Designing a minibinder against a bacterial HMA domain

A cysteine near the start of a helix, with a second cysteine in the loop just before it, marks this site on a bacterial HMA domain-containing protein. The binder is a helical minibinder of 82 residues. Every structure and outcome here is computed by a model, and none is measured at the bench.

Target: MQKNIYNLNNLTCEACIKLSKIKLSKIPGVHKVEIDSDGKTEVYAERIVPKEEVQEALSDTDYQVK

Starting binder: SVVIDALEGFYRLLEKAHREGVSEDKLRGVADSLDEVEEKKDEETEETLRELLRIADLLERADPGHAEEVQRIKNIINDFLQ

Predicted starting complex, target first:
Amino acid sequence: MQKNIYNLNNLTCEACIKLSKIKLSKIPGVHKVEIDSDGKTEVYAERIVPKEEVQEALSDTDYQVK
Amino acid sequence: SVVIDALEGFYRLLEKAHREGVSEDKLRGVADSLDEVEEKKDEETEETLRELLRIADLLERADPGHAEEVQRIKNIINDFLQ
Repeated sequence: MQKNIYNLNNLTCEACIKLSKIKLSKIPGVHKVEIDSDGKTEVYAERIVPKEEVQEALSDTDYQVK
Repeated sequence: SVVIDALEGFYRLLEKAHREGVSEDKLRGVADSLDEVEEKKDEETEETLRELLRIADLLERADPGHAEEVQRIKNIINDFLQ
């Protein structure tokens, strides 16, 4: 199990965090996603998940991966 | 999963309502109810799905400007319940 760490910008509400968790959980191999109120994001997956894949999963949102 | 798809739809609508300036007090009841469903999202029971239908009604009252999108979520749930 690999722990991948990212930072998300523009998470301005609780719904934004919940939506992001759902979208990131759909990435193949992802088992668990934790996002705190500051946008710190921990993705637990069977593989390394590149930052670009995280950004693509959020491509229909205004959230940005630093 | 129908429950996960519905949760995504509701959270997207809550985000839109927040960006449009709907008061957080109106949205909080909807958000709290969704959190309870999320805790049991792996249980696609009729009870859970009917709770999502009740939450859809709450959201329509809190943010009536998105009634068509709420109805689409309700249609997905009702089709599964048939």

The target's cysteines are C13 and C16. Its helix also presents acidic E14, nonpolar A15, L19 and I22, and the lysines K18, K23 and K26, while its loops supply T12, D60, D62 and Y63.

The starting binder, our first working design, meets this surface mainly with helix 1. Binder E8 reaches target I22, K23 and K26, and binder Y11 lies against target K18, L19 and I22. Further along, binder R12, E15 and H18 extend toward the target's loops. From helix 2, binder D35 and E38 form salt bridges with target K18.

1. What happens with E8P+Y11L, both in binder helix 1? Prediction: a large loss. Binder E8 forms salt bridges with target K23 and K26, and binder Y11 covers target K18, L19 and I22, but after the mutations the model cannot place the binder reliably. Proline removes a charge and tends to disrupt helices, while leucine offers less surface than tyrosine. Either could be responsible.

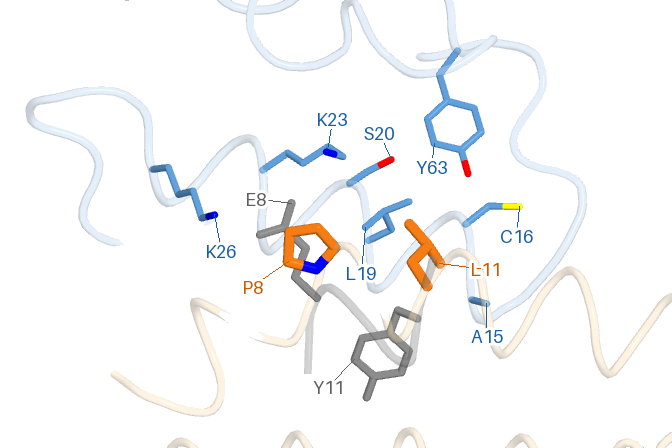
E8P+Y11L laid onto the earlier pose near target L19, K23 and K26, with old side chains gray, new ones orange and target residues blue. Only one of the repeated predictions is pictured each time, with dashes for its possible hydrogen bonds; the text counts only contacts that most of the models share.

2. How does I4M+E15K fare on the same helix? Prediction: the design ranks lower. Beforehand, binder I4 grazes target I22, and binder E15 rests against target C16 and Y63, hydrogen bonding to the latter. The new design has no dependable pose. A lysine may be unwelcome on a target already rich in lysines, though its effect cannot be separated from the methionine's.

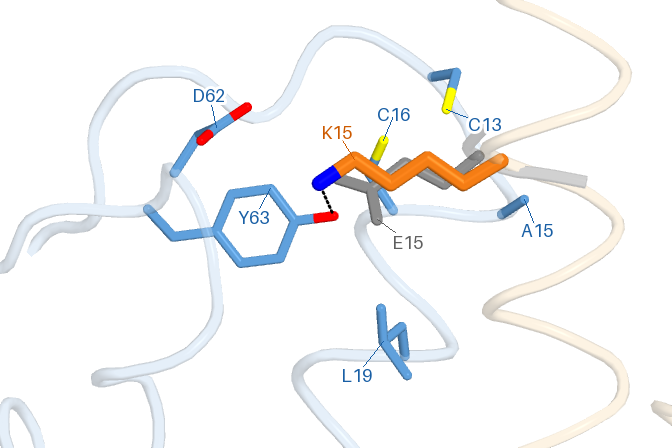
E15K beside target C13, C16, D62 and Y63.

3. And E8P on its own? Prediction: the design is far less likely to bind, by the model. Its placement is again uncertain, so proline is enough for a large loss even with binder Y11 present. The cause could be a distorted helix 1, the missing salt bridges to target K23 and K26, or both.

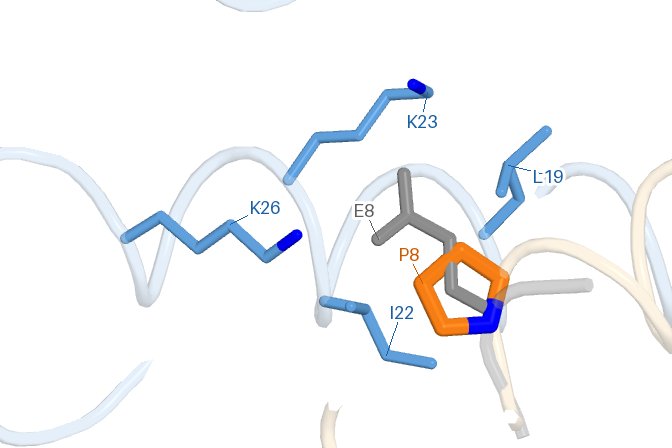
E8P laid onto the earlier pose, with target L19, I22, K23 and K26.

4. What about E51R+E69D, in binder helices 3 and 4? Prediction: essentially no change. One mutation reverses a charge and the other shortens an acid, but neither position keeps contact with the target before or after. The starting binder remains the working design.

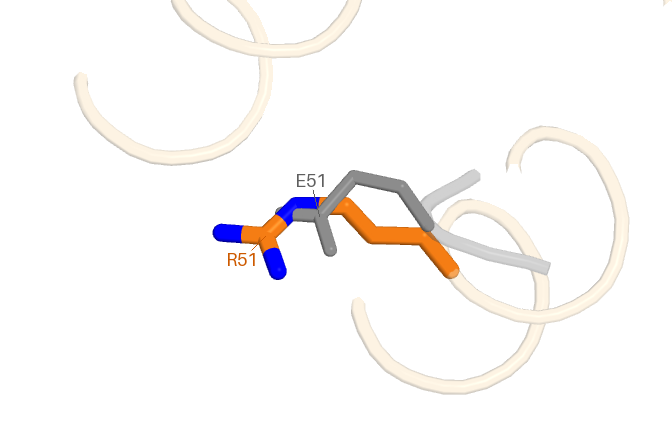
E51R, with no target residue near enough to draw.

5. Where does Y11D+D35N rank? Prediction: far lower. In helix 1, a short acid replaces the ring that covers target K18, L19 and I22. In helix 2, a neutral amide replaces an acid paired with target K18. The model finds no convincing arrangement for the complex. Losing nonpolar cover and losing a salt bridge are both plausible costs, and this design does not distinguish them.

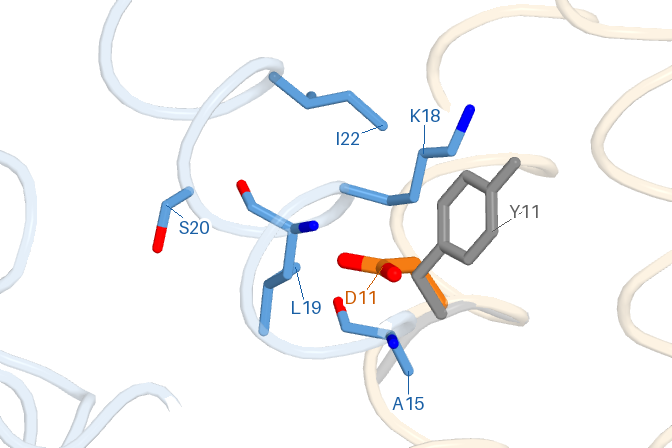
Y11D laid onto the earlier pose, with target A15, K18, L19 and I22.

6. What does E15A do in helix 1? Prediction: a large gain. The glutamate's packing against target C16 and Y63 and its hydrogen bond give way to faint alanine contacts with target C13, A15, C16 and Y63. Elsewhere, binder D5 gains a salt bridge to target K26, binder Y11 reaches target A15, and binder R12 settles against target L19. A long, charged side chain probably fits this spot poorly, and a small one lets the helix seat better. A hydrogen bond alone is thus no proof that a residue helps. E15A joins the working design.

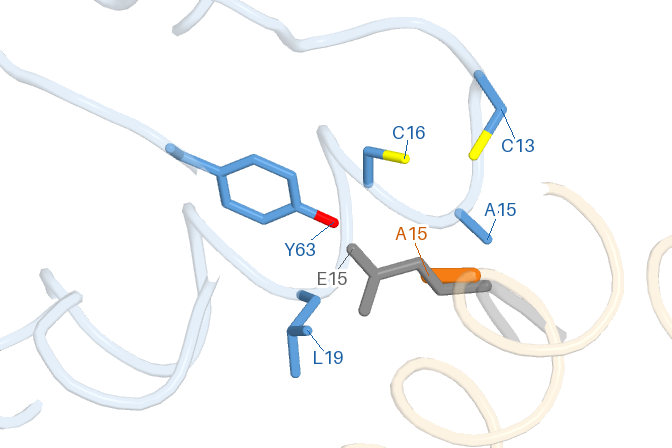
E15A among target C13, A15, C16, L19 and Y63.

7. How does helix 1 take Y11M+R19N? Prediction: the design ranks far below the working design. Methionine keeps the tyrosine's contacts with target K18, L19 and I22 but misses target A15. Binder position 19 trades a light touch on target D62 and Y63 for one on target T12. Binder I4 and E8 even gain packing, so the contacts explain little of so large a drop. The aromatic ring may matter, but neither mutation is isolated.

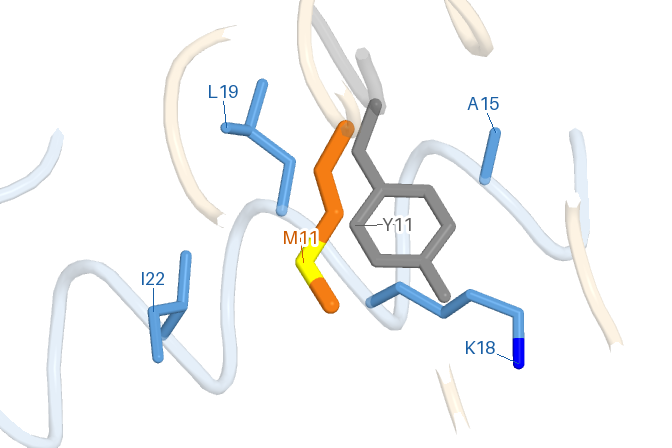
Y11M against target A15, K18, L19 and I22.

8. What follows from H18E, late in helix 1? Prediction: a loss. In the working design, binder H18 lies against target T12 and C13 and hydrogen bonds to the backbone of T12. Glutamate retains only the C13 contact. Histidine likely suits this loop because it offers a flat ring and can donate a hydrogen bond, which a charged glutamate cannot.

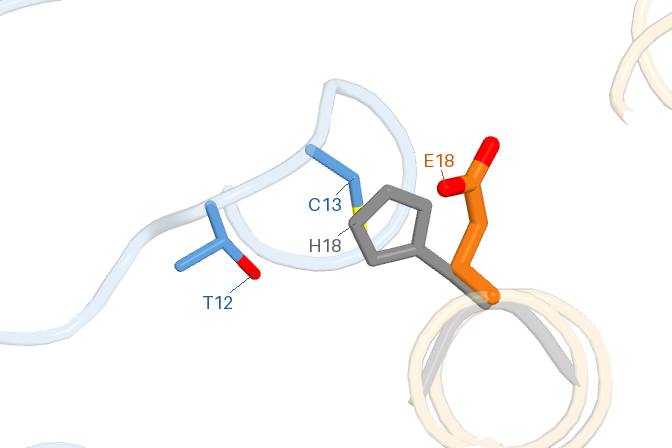
H18E next to target T12 and C13.

9. What comes of E38Y in helix 2? Prediction: the ranking holds about steady. Binder E38 only brushes target K18 in the working design, whereas tyrosine leans on both K18 and I22 of the target. The added packing brings no evident advantage, and the mutation is not kept.

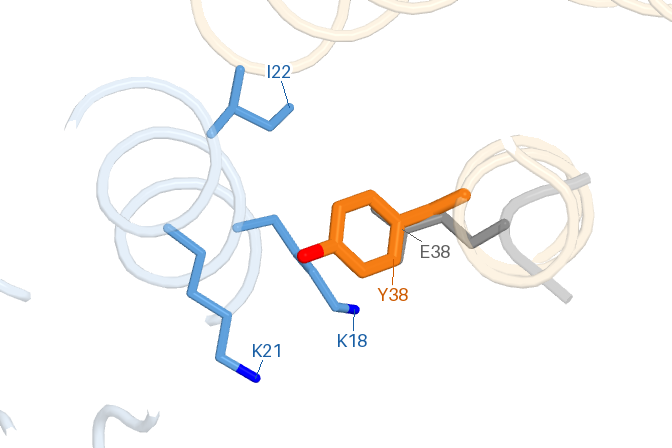
E38Y with target K18, K21 and I22.

10. Where does E8Y+R19G, both in helix 1, leave the binder? Prediction: much less likely to bind, by the model. Tyrosine cannot replace the salt bridges from binder E8 to target K23 and K26. Glycine removes a side chain that skims target D62 and Y63, and it may loosen the helix. No trustworthy pose emerges, and either mutation could contribute.

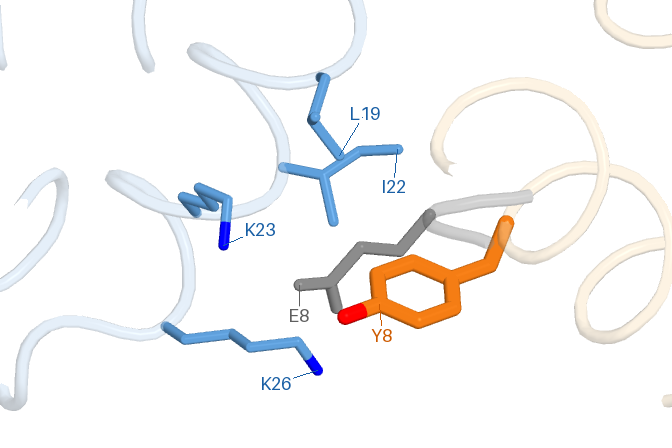
E8Y near target L19, I22, K23 and K26.

11. What if helix 2 carries E38D? Prediction: no appreciable difference. The shorter acid turns a marginal contact with target K18 into a salt bridge, yet the working design keeps its glutamate. Since glutamate, aspartate and tyrosine all rank alike, binder position 38 appears tolerant.

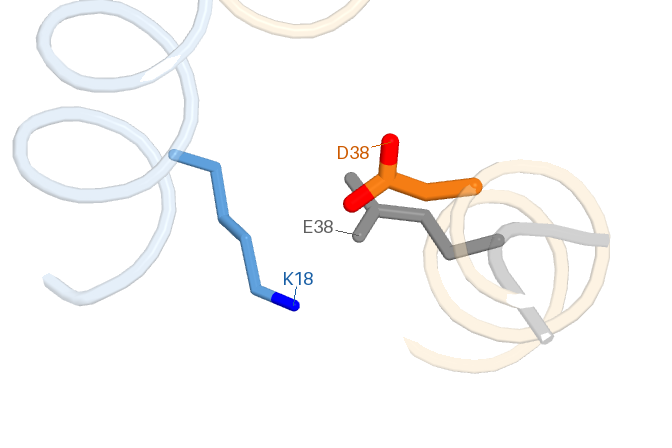
E38D beside target K18.

12. How does L7A in helix 1 compare? Prediction: it ranks lower. Leucine and alanine both make only glancing contact with target I22, so the interface does not explain the result. Perhaps the leucine helps hold the binder's own helices in position.

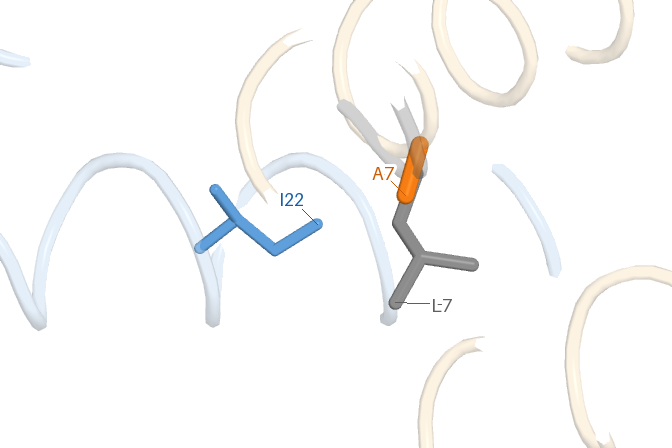
L7A near target I22.

13. What is the effect of E8S? Prediction: a large loss. Binder E8 rests on target I22 and bridges to target K23 and K26, while serine scarcely reaches target L19, I22 and K23. A new hydrogen bond from binder R12 to the backbone of target D60 does not compensate. Serine, proline and tyrosine all lack the negative charge, and every design carrying one of them here falls far behind, which suggests that pairing with the lysines matters.

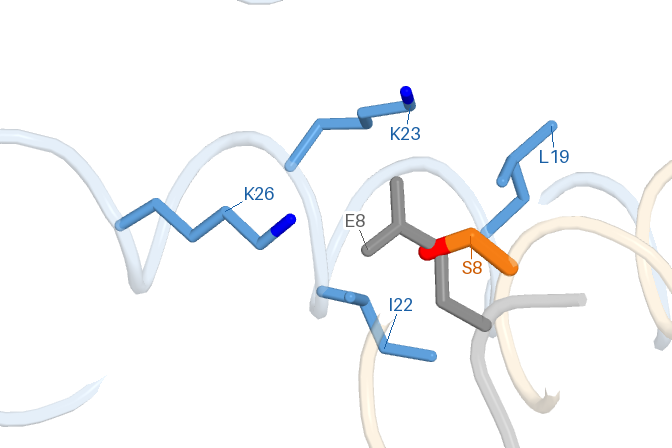
E8S facing target L19, I22, K23 and K26.

14. What about A31Y+H66K, in helix 2 and a binder loop? Prediction: the design ranks higher. Binder A31 has no lasting contact with the target, but tyrosine lies against target E14 and A15 and hydrogen bonds to the backbone of A15. Binder R28 gains a salt bridge to target E14, although binder E24 and D35 also come near that like charge. Binder position 66 stays off the interface. The tyrosine is the likelier cause, but it is not tested alone, and both mutations enter the working design.

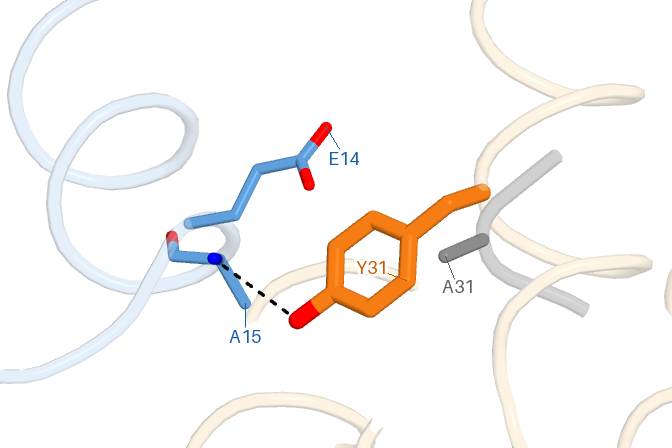
A31Y with target E14 and A15.

15. How does K41V+E68R fare, in a binder loop and helix 4? Prediction: about level with the working design. One charge is removed and another reversed, at positions that have no steady partner on the target in either design. Neither mutation is carried forward.

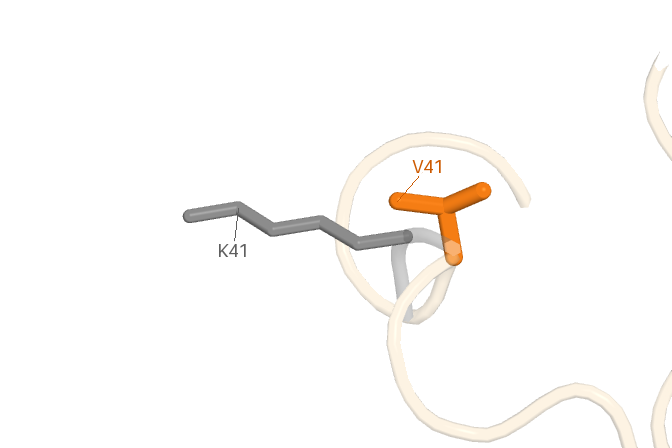
K41V, with no target residue close enough to show.

16. What happens with K26R+T45V, in the binder's helix 2 and a loop? Prediction: neither a gain nor a loss. Binder K26, unlike the target lysine of the same number, makes no stable contact across the interface, and nor does the arginine replacing it. The same holds at binder position 45, and the working design stands.

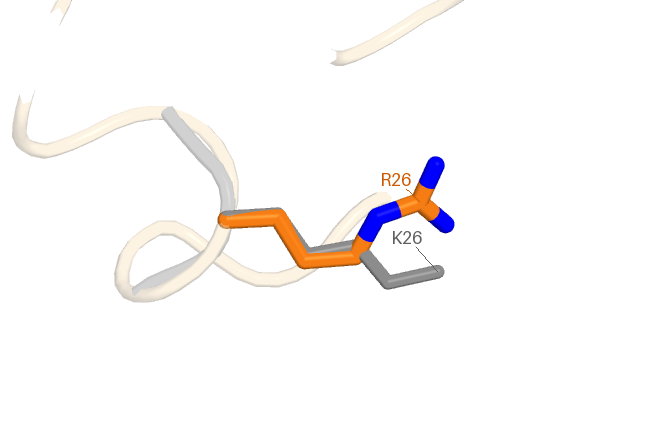
Binder K26R, with no target residue within drawing range.

17. And E51R alone, in helix 3? Prediction: about as likely to bind as before, by the model. Neither glutamate nor arginine engages the target here, which agrees with design 4. The mutation is left out.

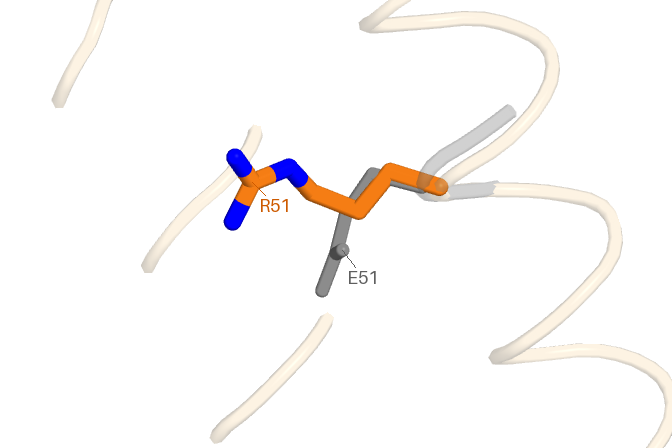
E51R, with no target residue nearby to display.

18. What does R12S do in helix 1? Prediction: the rank is roughly unchanged. Binder R12 forms a salt bridge with target D60 but also sits near the positive charge of target K23. Serine gives up both and touches target L19 instead. The lost attraction may be offset by the relieved repulsion and the new contact. The working design keeps R12.

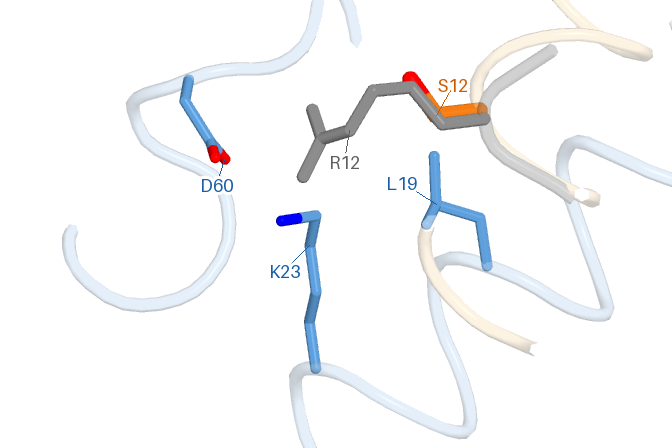
R12S among target L19, K23 and D60.

The best design overall is design 14, which carries E15A+A31Y+H66K. It ranks far higher than the starting binder, and its interface is predicted with confidence.

Final binder: SVVIDALEGFYRLLAKAHREGVSEDKLRGVYDSLDEVEEKKDEETEETLRELLRIADLLERADPGKAEEVQRIKNIINDFLQ

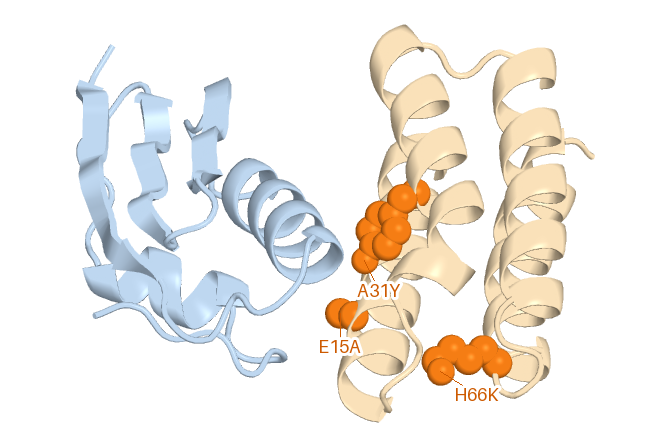
The final complex, with the target pale blue, the binder pale orange and the side chains that differ from the start as orange spheres.

What, then, does this target want from a binder? Along binder helix 1, the predictions favor glutamate at position 8, able to lie across target I22 and reach target K23 and K26. They favor a small side chain such as alanine at binder position 15, opposite the target's cysteines and Y63, and histidine at binder position 18, against target T12 and C13. Leucine is preferred to alanine at binder position 7, despite its slight contact. Binder Y11, spread over target A15, K18, L19 and I22, also looks worth keeping, although it is only ever changed alongside another residue.

On binder helix 2, the favored design has tyrosine at position 31 against target E14 and A15, a gain that comes together with H66K. Around it, binder R28 pairs with target E14, and binder D35 and E38 pair with target K18. Binder positions 12 and 38 tolerate the replacements tried, so not every salt bridge carries equal weight.

The predictions argue against proline or serine at binder position 8, a long charged side chain at 15 and glutamate at 18. They also counsel caution over replacing binder Y11 or R19. Designs that change only positions away from the interface bring no predicted gain.